# Fitting a minibinder to a bacterial GIY-YIG domain-containing protein

How can a small helical protein cover a surface where aromatic and aliphatic side chains lie among charged groups and exposed backbone? Burying nonpolar atoms is generally favorable, but polar groups that lose their water need new partners. This is the problem posed by a site spanning the strands, helices and loops of our target, a bacterial GIY-YIG domain-containing protein.

Target sequence: MTGFVYILQSLKNKRYYIGSTSNISRRLEEHNAGESKYTNLTKPFDLVYFQKYDSLTKARQIEYKLKKLKSKIIIKKIIGEKYIKMDP

Starting binder, 64 residues: QKPAKDMSRPEMINMLLDKSIRKGTPADIMLVWIASYKRMVEDDDSDAAKALRAKLDRVAAALQ

Computed backbone of the complex, before any changes:
Amino acid sequence: MTGFVYILQSLKNKRYYIGSTSNISRRLEEHNAGESKYTNLTKPFDLVYFQKYDSLTKARQIEYKLKKLKSKIIIKKIIGEKYIKMDP
Amino acid sequence: QKPAKDMSRPEMINMLLDKSIRKGTPADIMLVWIASYKRMVEDDDSDAAKALRAKLDRVAAALQ
């Protein structure tokens, strides 16, 4: 029941994309192969951060909160500190 | 005692690296990811992190 939150940065336009998944390796392959409709036009991507959670539900709650903030400052802080402080 | 289900961050990164190699990820994408992986474990003093950093250097050298 493990979940992951991950942050991608497009090498094409430098924008950050936040996602969550139960299978991080498969999800990353999908993004770089262009199999995700959300990110196909901005591939390739750098995986700039990920964090494991005890459940996919928790990971999705964190993803939602990060997306609502829409803050590059918070994303850069997470990447530098190597930790997402917020709880679901 | 080892936690039966827990993988450390260096162990998870090693798994991701091995899978990318097996799937034939293009060298330029691999080099970008290797740089990010090194940053994620740069302050980790565990044996797994030390081994991972050495492996990341070897893979990067082979791709250049």

All structures here are models, so every effect on binding is a prediction rather than a measurement. Each candidate is compared with the reference, the best design so far, beginning with the starting binder.

## M40E

Which way does affinity move with M40E? Downward, by prediction. In the binder's second helix, M40 lies against target V48, Y49 and F50. The glutamate candidate cannot be placed reliably, but a likely cost is pressing a charge against this largely nonpolar patch. Methionine stays.

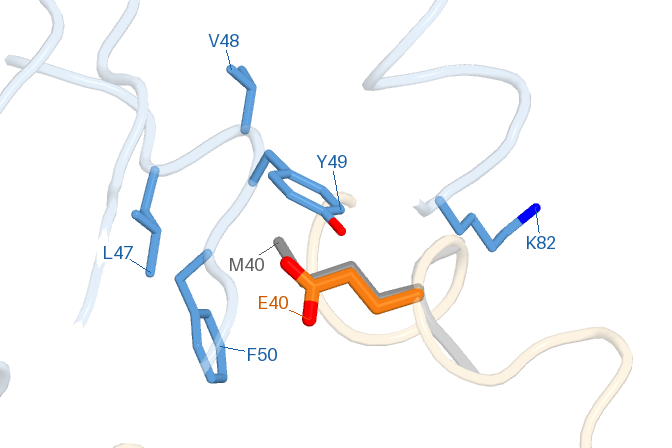
M40E is laid onto the reference pose near target L47, V48, Y49, F50 and K82, with the old side chain gray, the new one orange and target residues blue. Only one of the repeated predictions is pictured each time, with dashes for its possible hydrogen bonds; the discussion ignores those that don't recur across predictions.

## I13M

If I13M were made, would binding suffer? Yes, it is expected to. I13, in the binder's first helix, rests on target F50. Methionine is also nonpolar, yet it yields no dependable model of the complex. Perhaps the ring is better matched by the compact, branched isoleucine, which is retained.

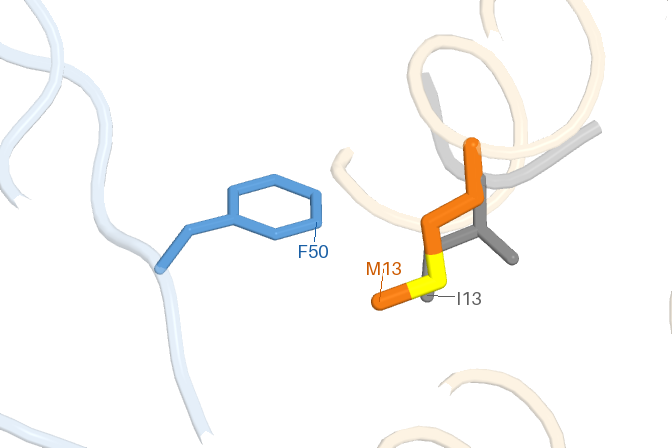
I13M is shown beside target F50.

## V32W

Does V32W improve, impair or maintain binding? It likely impairs it, according to the model. Binder V32, in the second helix, sits against target D46. The candidate's placement is uncertain, though a bulky indole may simply need more room than this spot offers. The reference is unchanged.

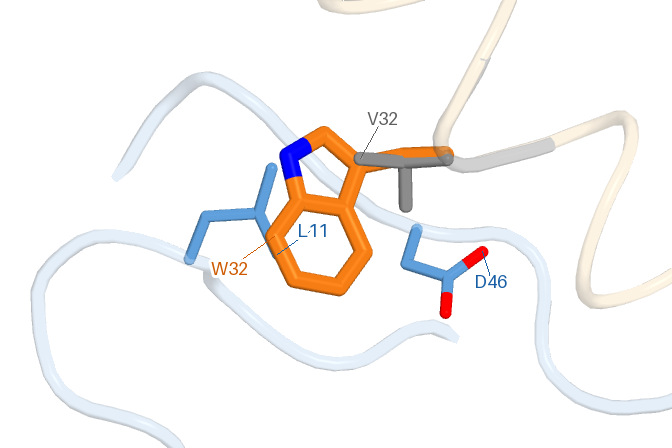
V32W is overlaid on the reference pose beside target L11 and D46.

## K5E

Does K5E hurt or help? It helps predicted binding greatly. K5, in the binder's opening loop, only grazes target K52. E5 hydrogen-bonds to that lysine through its own backbone, and binder K19 gains a hydrogen bond to target S25. Reversing the charge plausibly turns repulsion into attraction and lets the loop settle. This candidate becomes the reference.

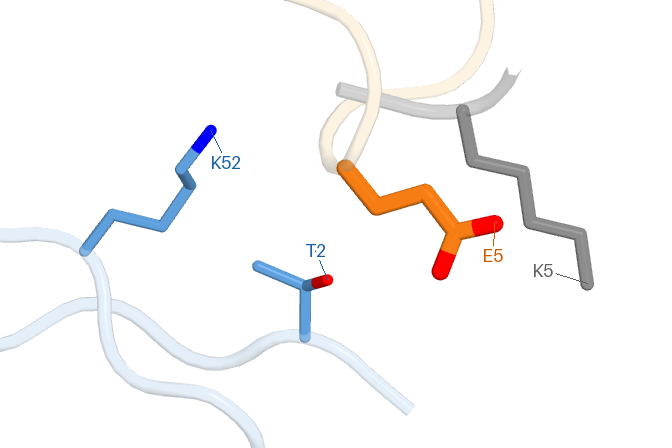
K5E appears near target T2 and K52, with the old binder laid onto the new pose.

## V32D

In which direction does V32D move affinity? Sharply downward in the model. In the current reference, binder V32 touches target L11 and D46, whereas aspartate keeps only L11. Binder L16, K23 and M40 also lose contact with target L28, E29 and L47, respectively. Repulsion between the two aspartates may shift the whole binder. Valine stays.

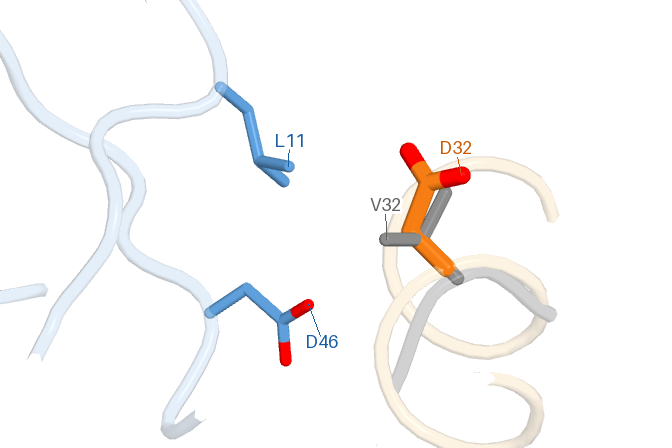
V32D is shown with target L11 and D46.

## M40F

Would binding suffer with M40F? Yes, the predicted loss is large. Binder M40 now fits along target L47, V48, Y49 and F50, and phenylalanine leaves the complex without a trustworthy arrangement. Together with M40E, this suggests that the patch needs a side chain that is flexible as well as nonpolar. The mutation is dropped.

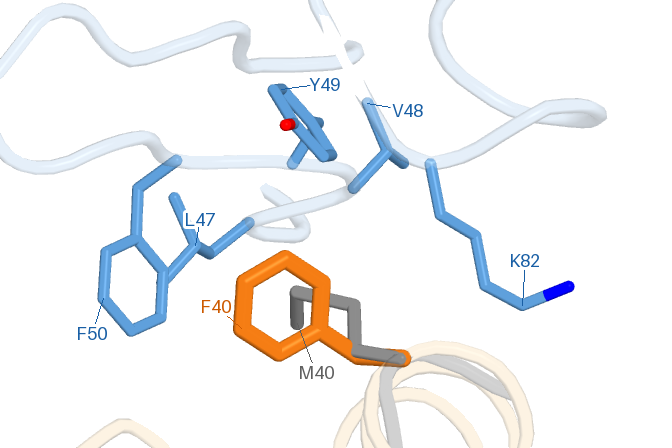
M40F is laid onto the reference pose by target L47, V48, Y49, F50 and K82.

## W33Y

Is W33Y likely to improve, impair or maintain binding? It is predicted to impair it severely. W33, in the binder's second helix, hydrogen-bonds to the backbone of target F45 and leans on D46. No reliable structure emerges with tyrosine. Its hydroxyl can donate a hydrogen bond, but probably not from where the indole NH does. Tryptophan is kept.

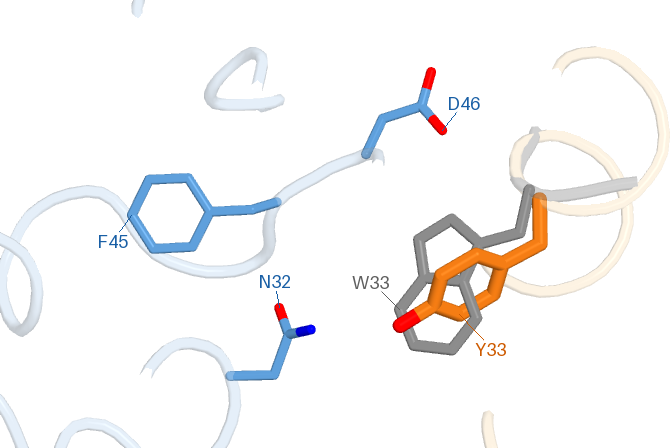
W33Y is superimposed on the reference pose near target N32, F45 and D46.

## I13K

Does I13K help or hurt? It hurts badly, by prediction. Binder I13 covers part of target F50, and where lysine would sit is unresolved. Like methionine, it gives up isoleucine's branched shape, and it adds a charge that may be costly to bury. Isoleucine remains.

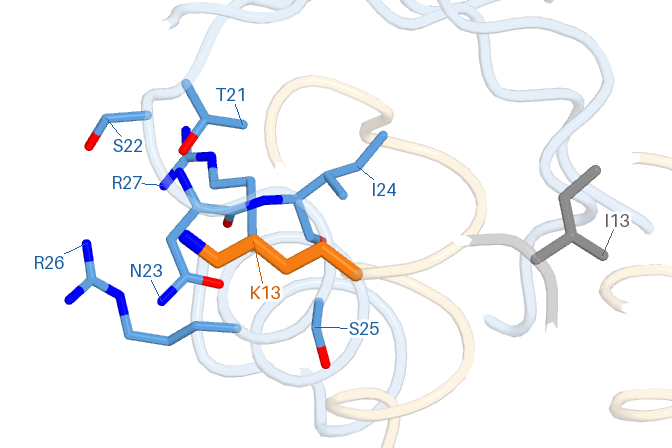
I13K is laid onto the reference pose, with target residues T21 through R27 drawn.

## A4E

Where does affinity go with A4E? Upward, in the model. A4, in the binder's opening loop, scarcely reaches target F4 and K52. Glutamate lies against target F4, N23 and I24, and hydrogen-bonds to the backbone of I24 and S25 and to the S25 side chain.

Those last two residues begin a target helix, where backbone NH groups lack their usual helical partners. The carboxylate probably caps this helix end. A4E joins K5E in the reference.

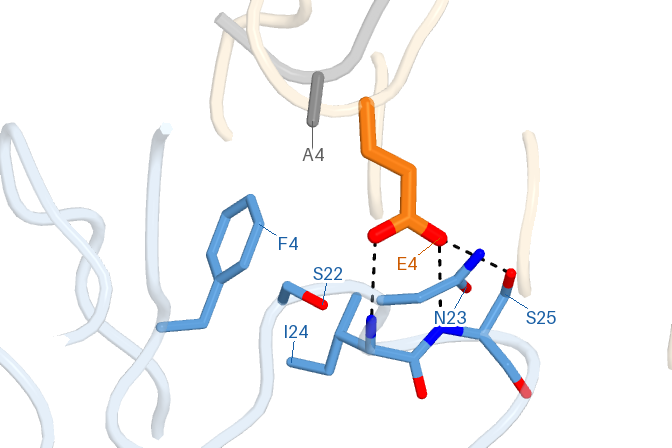
A4E is shown among target F4, S22, N23, I24 and S25.

## W33Y on the A4E/K5E background

If W33Y were made in this new reference, would binding suffer? Yes, modeled binding again falls steeply. Binder W33 here touches target N32 and D46 and still bonds to the F45 backbone, while the tyrosine candidate has no convincing placement. The added loop contacts apparently cannot compensate for losing the indole, so W33 stays.

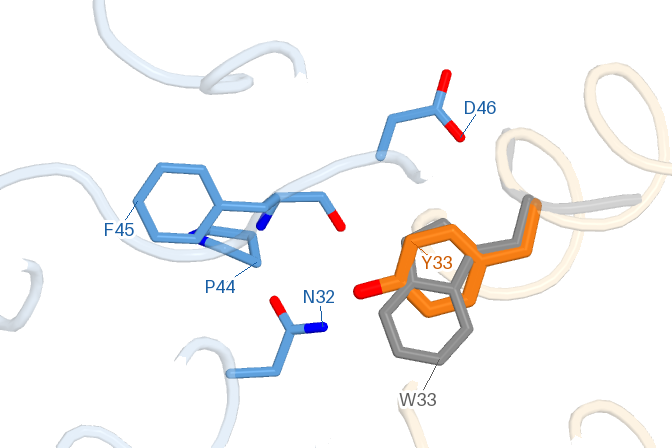
W33Y is overlaid on the reference pose beside target N32, P44, F45 and D46.

## R9W

Should R9W improve, impair or maintain binding? A large impairment is expected. R9, in the binder's first helix, hydrogen-bonds to target Y49 and the F50 backbone while lying against F50. The tryptophan model is too uncertain to interpret, but a rigid ring seems unlikely to reproduce arginine's reach and multiple donors. Arginine is retained.

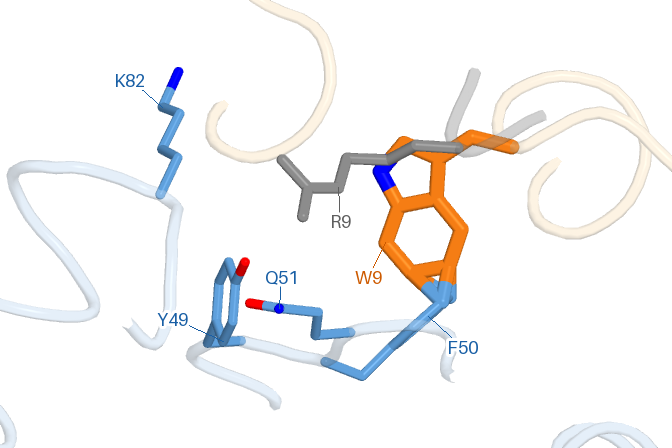
R9W is shown with target Y49, F50, Q51 and K82.

## I29T

Does I29T hurt or help binding? It helps, according to the prediction. In the binder's second helix, both isoleucine and threonine rest on target P44, so the contacts do not explain the gain. A smaller, more polar residue might suit a partly exposed position. The reference now carries A4E/K5E/I29T.

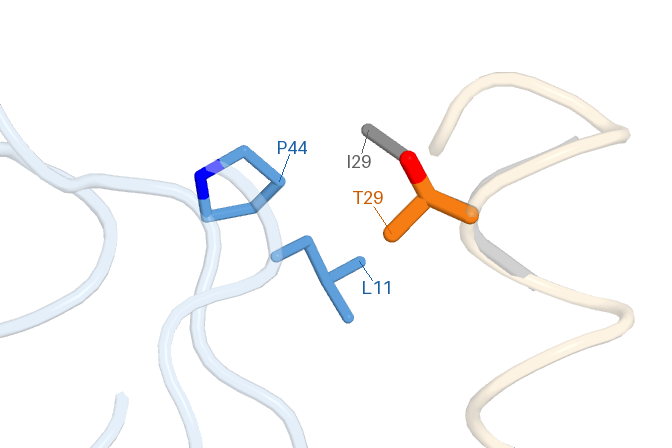
I29T is shown near target L11 and P44.

## E4D

Which direction does affinity take with E4D? Steeply downward, as computed. Binder D4 still touches target F4 but loses glutamate's contacts with N23, I24 and S25, hydrogen bonds included. Binder M7 also loses its backbone bond to target K52, and binder K19 no longer nestles against target S25. The charge is the same, so the likely problem is a chain one methylene too short. Glutamate stays.

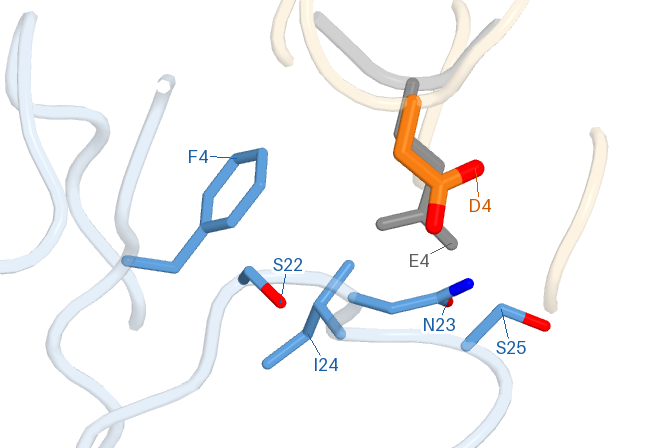
E4D appears with target F4, S22, N23, I24 and S25.

## M12F

Would M12F make binding suffer? Yes, the model says it would. M12, in the binder's first helix, contacts target F4, I24 and F50, and phenylalanine keeps only the latter two. Binder E4 also parts from target F4, while binder M7 and K19 lose hydrogen bonds to target K52 and S25, respectively. The stiff ring may push its neighbors out of position. The reference stands.

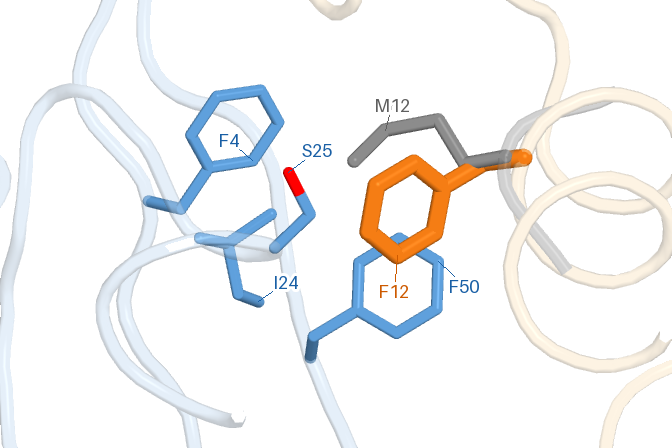
M12F is shown among target F4, I24, S25 and F50.

## E5L

Will E5L improve, impair or maintain binding? It is predicted to impair it greatly. Binder L5 preserves the backbone hydrogen bond to target K52 but loses E5's contact with target T2. Next door, binder E4 loses its packing against target F4 and N23 and its bond to the I24 backbone.

Removing lysine's positive charge therefore seems to be only part of what K5E achieves, and the glutamate itself may help position the loop. It is kept.

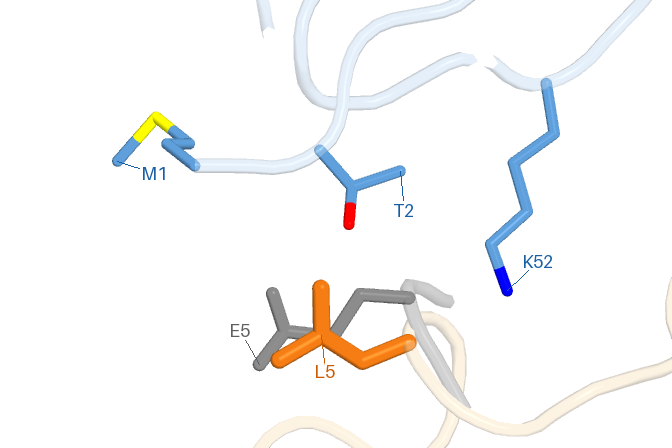
E5L is shown near target M1, T2 and K52.

## R39D

Is R39D a help or a hindrance? A major hindrance to predicted binding. R39, in the binder's second helix, hydrogen-bonds to the backbone of target V48 and lies against I79. Aspartate merely brushes target I79 and K82, and the salt bridge from binder D43 to K82 disappears. A short carboxylate cannot donate to a backbone carbonyl, and it may also repel the binder's nearby acids. Arginine remains.

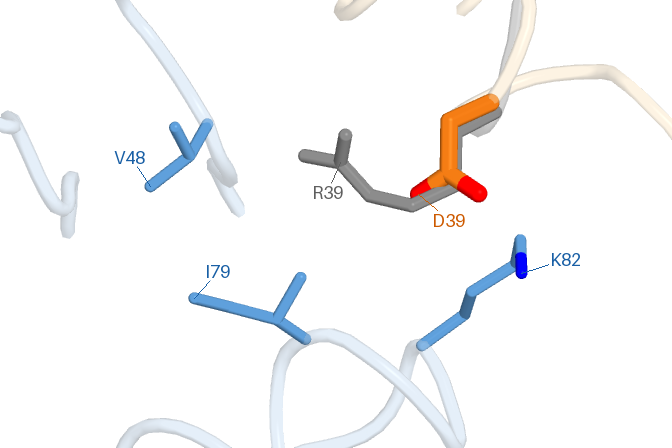
R39D is shown with target V48, I79 and K82.

## E4S

Which way does E4S shift affinity? Downward, by prediction. Serine makes no lasting target contact, giving up glutamate's hold on target F4, N23, I24 and S25, and binder E5 loses touch with target T2. Like alanine and aspartate, serine appears too short to cap the helix. The reference keeps E4.

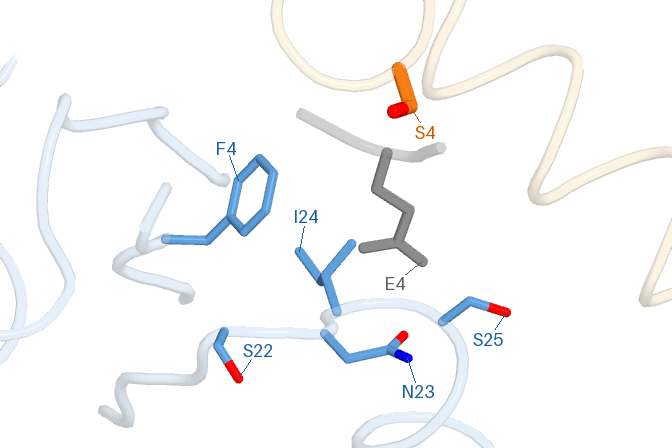
E4S is shown beside target F4, S22, N23, I24 and S25.

## The A4E/K5E/I29T design

The best design overall carries A4E/K5E/I29T. It is predicted to bind far better than the starting binder, and its interface is modeled with confidence.

Final sequence: QKPEEDMSRPEMINMLLDKSIRKGTPADTMLVWIASYKRMVEDDDSDAAKALRAKLDRVAAALQ

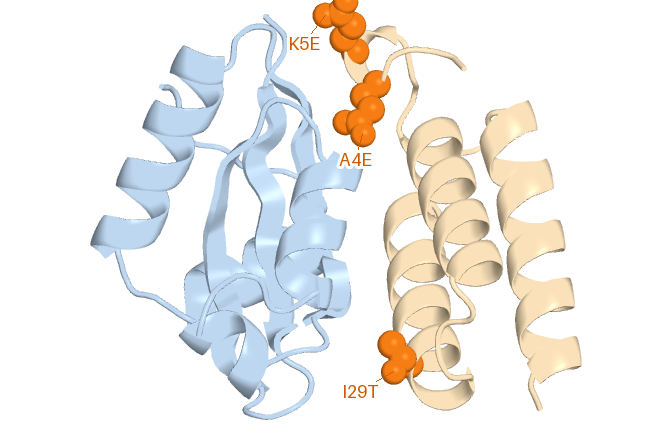
The whole final complex is shown with the target pale blue, the binder pale orange and the A4E/K5E/I29T side chains as orange spheres.

## What does this target want from a binder?

The predictions favor glutamates at binder positions 4 and 5, the first long enough to reach the backbone of target I24 and S25, the second beside target T2 and K52. Shorter residues at 4, and lysine or leucine at 5, fare worse.

Around target F50, they favor nonpolar side chains of particular shapes: flexible methionines at binder positions 12 and 40, and branched isoleucine at 13. Small, uncharged valine suits position 32 beside target L11 and D46, and threonine is preferred to isoleucine at 29.

They also favor keeping binder R9, W33 and R39, which combine packing with hydrogen bonds to the target backbone at F50, F45 and V48, respectively. Binder L16, K19, K23 and S36 add contacts, and E42 and D43 form salt bridges with target K82, though no mutation tests these positions.

The changes to avoid, on this evidence, are charges at binder positions 13 and 40, acids at 32 and 39, aromatic rings at 9, 12, 32 and 40, and seemingly conservative swaps such as E4D, I13M and W33Y that alter reach or shape.